# Designing a minibinder for a Nevskiaceae DUF4404 family protein

Target, a DUF4404 family protein from Nevskiaceae: MDRQRLHQDLTELRQELEGLPTDAEARQRLLALIRRIETRLDVPSAAESRESLVGGIDEAIAEFEVEHPRAALLLQRIVHTLSSMGI

Starting binder: DILKRAFRLFHKIRVDLKRNGSDEDRAMFRALRFRAVAVLDDPSPENYRAFREAADEFRENSDGEVRRYIDELIRVIEEAL

A model of the two together, with the target as the first chain:
Amino acid sequence: MDRQRLHQDLTELRQELEGLPTDAEARQRLLALIRRIETRLDVPSAAESRESLVGGIDEAIAEFEVEHPRAALLLQRIVHTLSSMGI
Amino acid sequence: DILKRAFRLFHKIRVDLKRNGSDEDRAMFRALRFRAVAVLDDPSPENYRAFREAADEFRENSDGEVRRYIDELIRVIEEAL
Repeated sequence: MDRQRLHQDLTELRQELEGLPTDAEARQRLLALIRRIETRLDVPSAAESRESLVGGIDEAIAEFEVEHPRAALLLQRIVHTLSSMGI
Repeated sequence: DILKRAFRLFHKIRVDLKRNGSDEDRAMFRALRFRAVAVLDDPSPENYRAFREAADEFRENSDGEVRRYIDELIRVIEEAL
């Protein structure tokens, strides 16, 4: 349920990544963040803490919210779902 | 569009609270933002009611620019209904 919803949101976020006419740095930062989220989901003993990951998501929301609100919306949904899962 | 207008308002509020807000204000903002996004995803009466409760609470604990942005946010979210 929550895992399937999170996977759906990550898929949509990857689609937003492909459509972004952003500079290479912003796109790379978002791609790296997606990989960090996926690693957290797939590897329960992942080294990155939940607080570090949530902080990165919050930074990305702030980065994208003005020019890329769809990406910011997806990131907001993702951070909420992660919190509900206790991750 | 509605999504862009809403997130521009979220940005303005966040910037103001970064300079002038308490940790409690920032927590209220995050709750408000979550409820607003829920309406944008699913404009149901239940989601709108939850949004309005969060917005009214935050508005009562704010003033100046932030209160004005909250009032504008309410109008923007109501367009999604």

Every structure and effect described here is computed, not measured.

## F7→Y

Binder F7, on helix 1, rests against the target's E65, P69, A72 and L73. How does tyrosine compare?

Prediction: A large loss against the template, the best design so far and here the starting binder. The mutant has no reliable placement on the target. This largely nonpolar patch probably has little room for a hydroxyl.

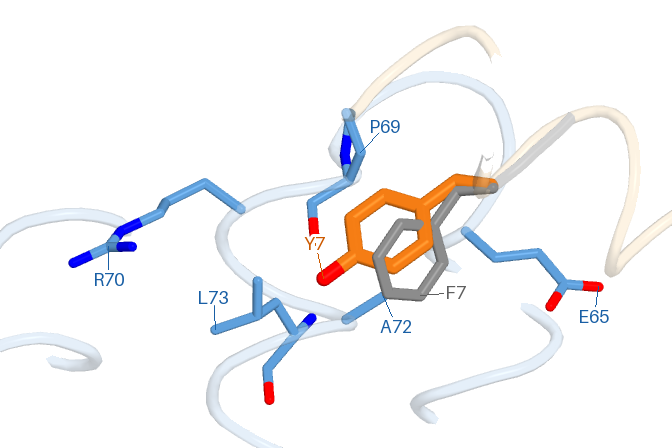
F7→Y overlaid on the template's pose near target E65, P69, R70, A72 and L73, with the old side chain gray, the new one orange and target residues blue. Throughout, dashed lines are the polar contacts of just the one model drawn; the discussion ignores those that don't recur across predictions.

## R19→K/F34→N/L40→I

Binder F34, on helix 2, lies against target H80, while R19 and L40 make no lasting contact. What do these changes do together?

Prediction: Neither gain nor loss, so the template stays. N34 keeps touching H80 and hydrogen-bonds to it and to target Q76. Polar contacts may substitute for the ring, though the accompanying changes blur the comparison.

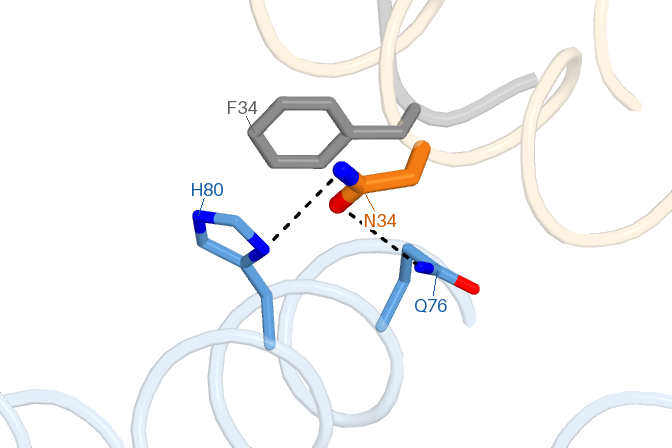
F34→N with target Q76 and H80.

## F7→Q

What if glutamine replaces the binder ring that covers target E65, P69, A72 and L73?

Prediction: The mutant shows a loss and cannot be docked with confidence. A flexible, polar side chain is probably a poor cover for proline, alanine and leucine.

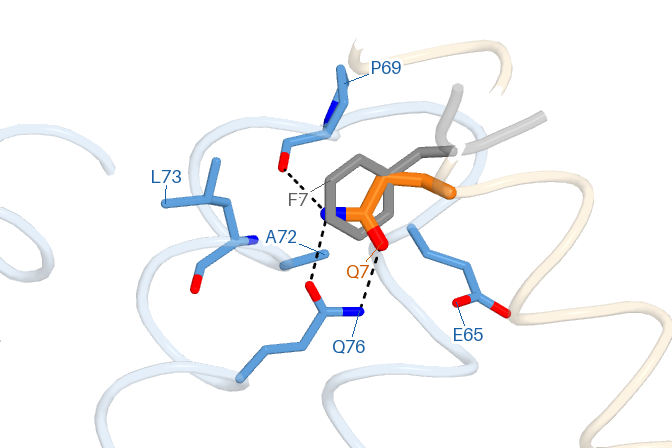
F7→Q with target E65, P69, A72, L73 and Q76.

## D56→R

Binder D56, on helix 3, has no regular contact with the target. Does reversing its charge matter?

Prediction: The loss is large, and the binding mode becomes uncertain. Contacts do not explain this, though another positive charge might disturb the binder's own helices.

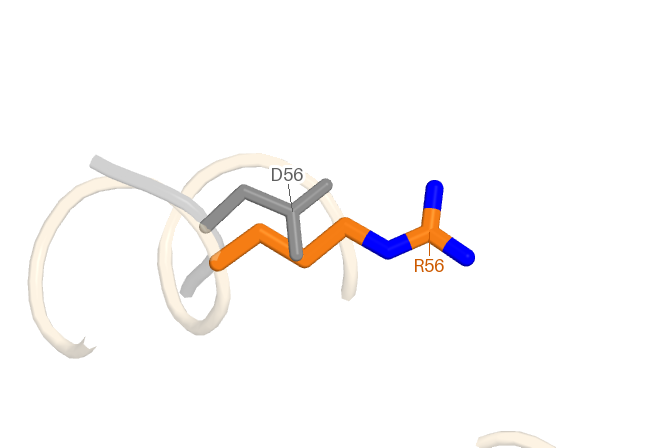
D56→R overlaid on the template's pose, with no target residue near enough to show.

## L3→V

Near the start of helix 1, binder L3 touches target P69 and R70. What happens with valine?

Prediction: A large gain, making this mutant the template. V3 keeps both contacts and adds target L73. Binder R33 now meets target I61, while binder V37 loses L73. The shorter side chain may let the helix settle more snugly.

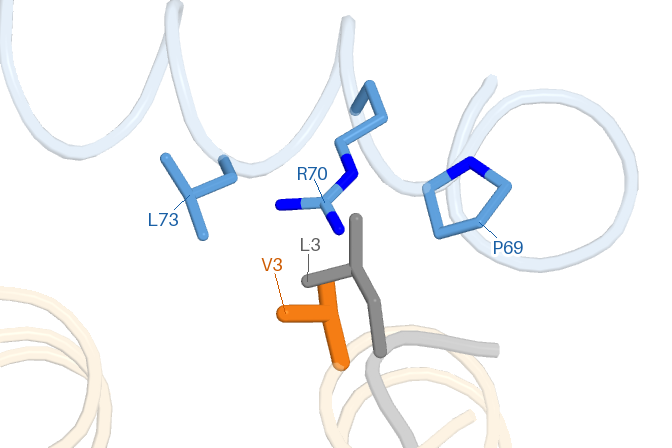
L3→V with target P69, R70 and L73.

## F29→R

Binder F29, on helix 2, forms no persistent target contact. How does arginine fare there?

Prediction: It brings a gain and is carried forward. R29 only grazes target D58, but binder R30 now rests on that residue too. Binder F34 adds contact with target V79 and a backbone hydrogen bond to H80. Positive charge near the acidic D58 is a plausible cause.

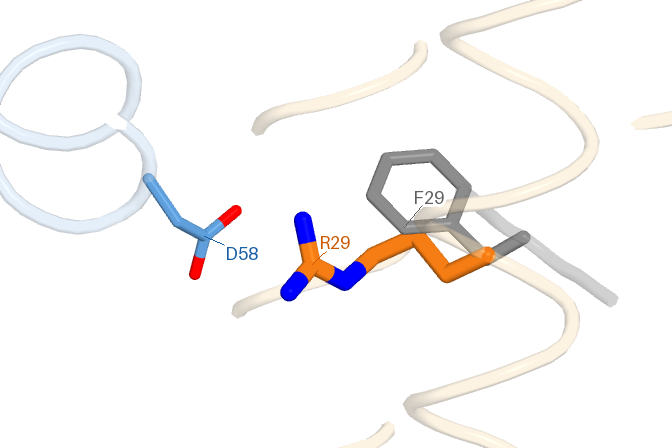
F29→R with target D58.

## R5→E/F34→L/E79→D

Binder F34 touches target V79 and H80, whereas binder R5 and E79, on helices 1 and 4, have no steady partner on the target. What comes of changing all three?

Prediction: The result is a gain, and all three changes enter the template. L34 retains H80 but gives up V79 and the backbone hydrogen bond, and E5 and D79 stay out of the interface. The contacts offer no explanation, and no single change can be credited.

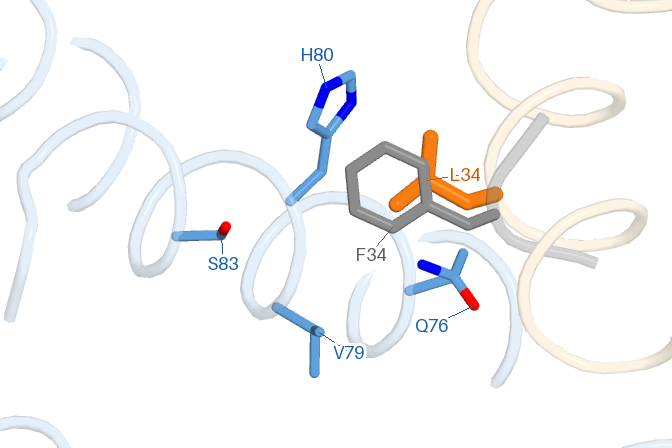
F34→L with target Q76, V79, H80 and S83.

## F7→W

Binder F7 still sits on target E65, P69, A72 and L73. What is the effect of tryptophan?

Prediction: A large loss follows, with no dependable pose. The double ring is probably too bulky. Together with tyrosine and glutamine, it suggests a site that selects for both the size and the nonpolar character of phenylalanine.

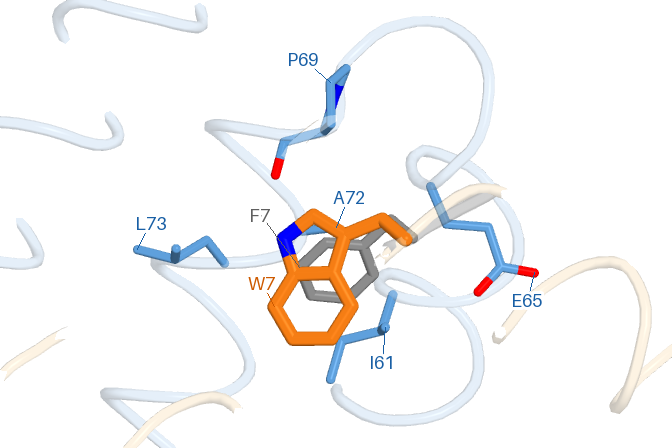
F7→W overlaid on the template's pose near target I61, E65, P69, A72 and L73.

## A38→F

Binder A38, on helix 2, only brushes target H80. What does a phenyl ring do here?

Prediction: It causes a loss. F38 does lie against H80, and binder L34 and V37 pick up target Q76 and L73, respectively. More contact need not mean better predicted binding, and the ring may nudge the helix from its preferred position.

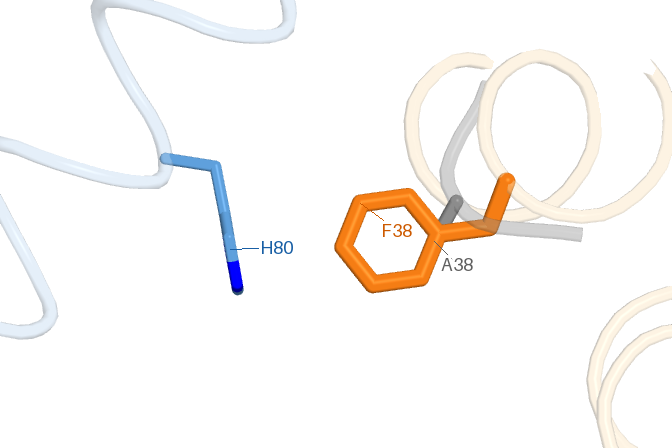
A38→F with target H80.

## E46→A

Binder E46, on helix 3, does not steadily engage the target. What if it becomes alanine?

Prediction: Essentially no change, and the template is kept. A46 makes no contact either, so this glutamate appears dispensable.

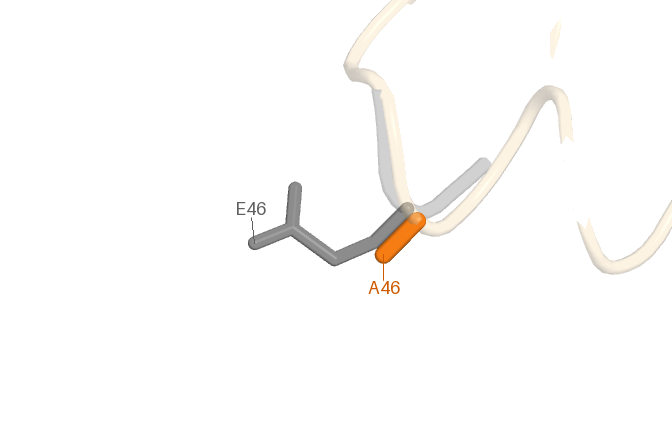
E46→A, with no target residue near enough to show.

## F10→H/R14→E/R33→L

On binder helix 1, F10 skims target E65, and R14 forms a salt bridge with E65 while touching A62. On helix 2, R33 forms a salt bridge with target D58, lies on I61 and hydrogen-bonds to Q76. How does the triple mutant do?

Prediction: It suffers a large loss and has no trustworthy pose. Neither salt bridge can form, and E14 would face a like charge on target E65. Both are likely costs, although the three changes cannot be separated here.

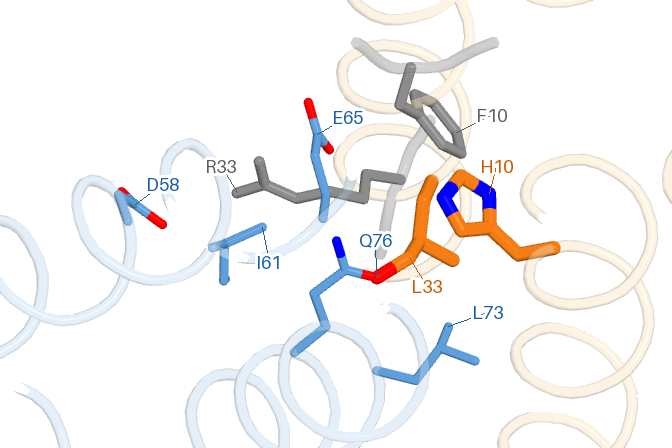
R33→L and F10→H with target D58, I61, E65, L73 and Q76.

## R14→K

Binder R14 touches target A62 and pairs with E65. How does lysine, with the same charge, compare?

Prediction: A loss. K14 still meets A62, but the salt bridge is gone. Arginine's longer reach and broad charged tip probably matter as well as its charge.

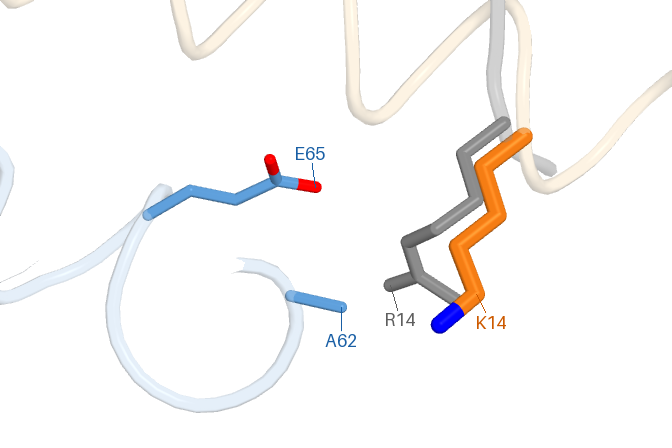
R14→K with target A62 and E65.

## V3→L/A38→F/I77→V

Binder V3 contacts target P69 and L73, A38 lightly touches target H80, and binder I77, on helix 4, has no stable target contact. What does this combination give?

Prediction: It gives a loss. L3 touches the same residues as valine, F38 lies on H80, and V77 stays clear. Leucine at 3 and phenylalanine at 38 each did worse in single comparisons, so either may contribute. Since leucine also reaches L73 here, that contact alone is unlikely to explain valine's advantage.

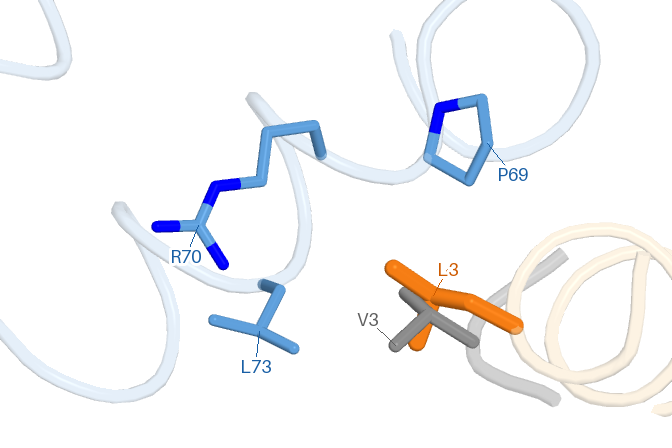
V3→L with target P69, R70 and L73.

## V37→L

Binder V37, on helix 2, sits against target Q76. What does one more carbon do?

Prediction: The model returns a large loss and no convincing placement. Leucine is also nonpolar, so shape is the likely cause: the helices may lie too close for a longer side chain.

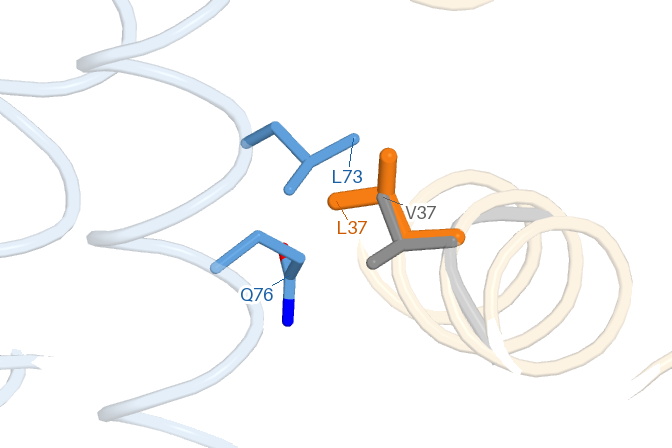
V37→L overlaid on the template's pose near target L73 and Q76.

## H11→R

Binder H11, on helix 1, hydrogen-bonds to target E65 and rests on E65 and V66. What happens with arginine?

Prediction: There is a large loss. R11 touches both residues but lacks the hydrogen bond, and binder F7 loses target P69. Histidine's compact geometry seems to count for more than a positive charge beside E65.

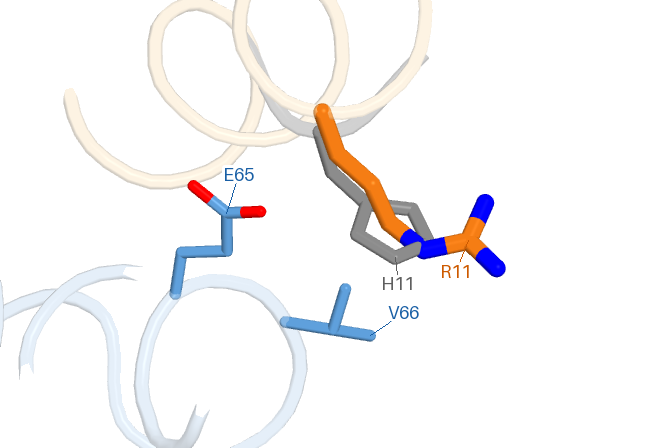
H11→R with target E65 and V66.

## K4→W

Binder K4, on helix 1, leans on target P69. How does tryptophan fare?

Prediction: A large loss, with the complex left poorly defined. The rigid rings may crowd the target around P69, where lysine can bend aside. Removing the positive charge could also contribute.

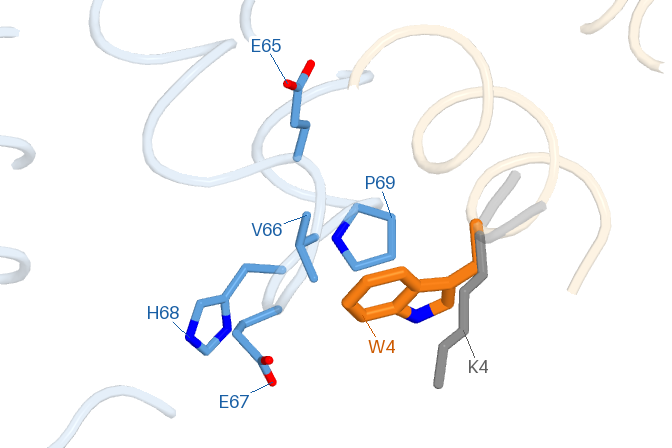
K4→W overlaid on the template's pose near target E65, V66, E67, H68 and P69.

## R33→H

Binder R33 links target D58, I61 and Q76. What is the effect of histidine?

Prediction: This mutant takes a large loss, and its position on the target is unresolved. Shorter and mostly uncharged, histidine probably cannot supply the salt bridge and hydrogen bond together.

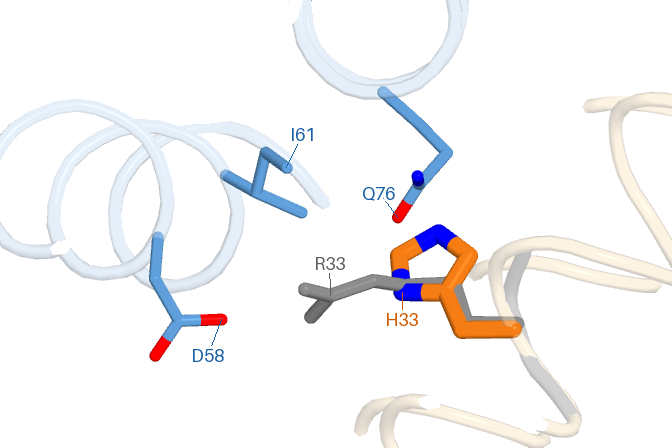
R33→H overlaid on the template's pose near target D58, I61 and Q76.

## A38→Q

Binder A38 makes only glancing contact with target H80. How does glutamine compare?

Prediction: The effect is neutral, so alanine stays. Q38 touches H80 just as lightly. Unlike phenylalanine, this flexible polar side chain can presumably turn toward solvent.

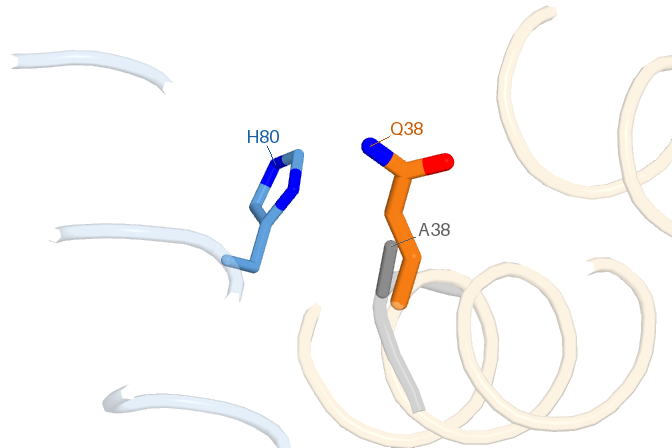
A38→Q with target H80.

## R29→E

Binder R29 sits at the fringe of target D58. What does the opposite charge do?

Prediction: It produces a loss. E29 has no steady target contact, and binder L34 loses target H80 while V37 gains L73. Arginine outperforms both phenylalanine and glutamate here, consistent with attraction to D58.

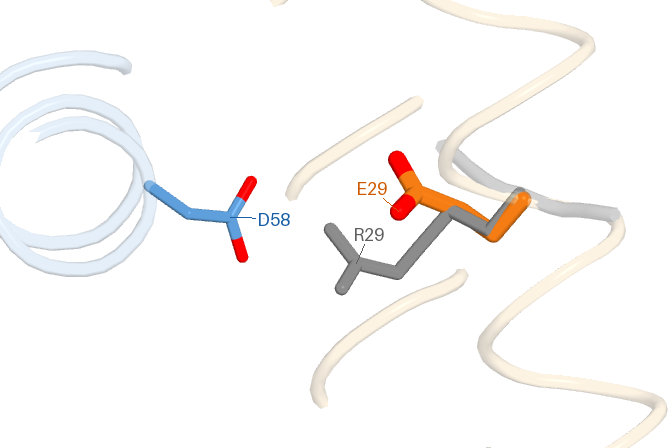
R29→E with target D58.

## The best design and what the target wants

The best design carries L3→V/R5→E/F29→R/F34→L/E79→D. It shows a large predicted gain over the start and has a confidently modelled interface.

Final binder: DIVKEAFRLFHKIRVDLKRNGSDEDRAMRRALRLRAVAVLDDPSPENYRAFREAADEFRENSDGEVRRYIDELIRVIEDAL

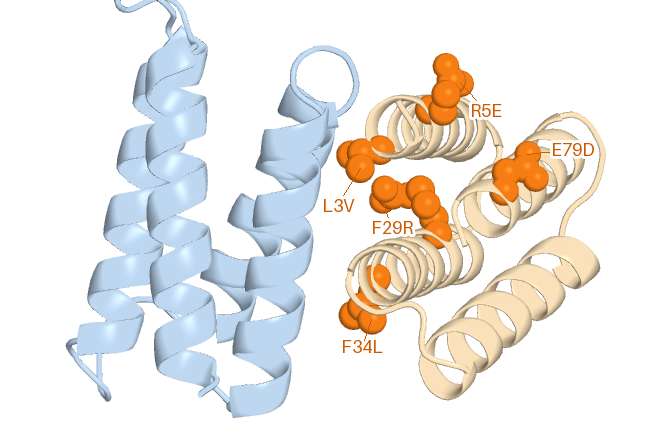
The final complex, with the target pale blue, the binder pale orange and side chains that differ from the start as orange spheres.

The predictions favor closely fitted nonpolar side chains on binder helices 1 and 2: valine at 3 against target P69 and L73, phenylalanine at 7 over P69, A72 and L73, and valine at 37 against Q76. Around these, they favor binder H11 and R14 for target E65, R33 for D58, I61 and Q76, and R29 near D58. Binder R30 on target D58 and the salt bridge from binder D41 to target R77 also belong to the interface, though neither was varied.

Binder positions 34 and 38, beside target H80, appear more forgiving, apart from phenylalanine at 38. The predictions argue against larger side chains at binder positions 3, 4, 7 and 37, polar groups at 7 and negative charge at 29. They also disfavor replacing H11, R14 or R33, even with another basic residue, and placing arginine at 56, although that position lies outside the interface.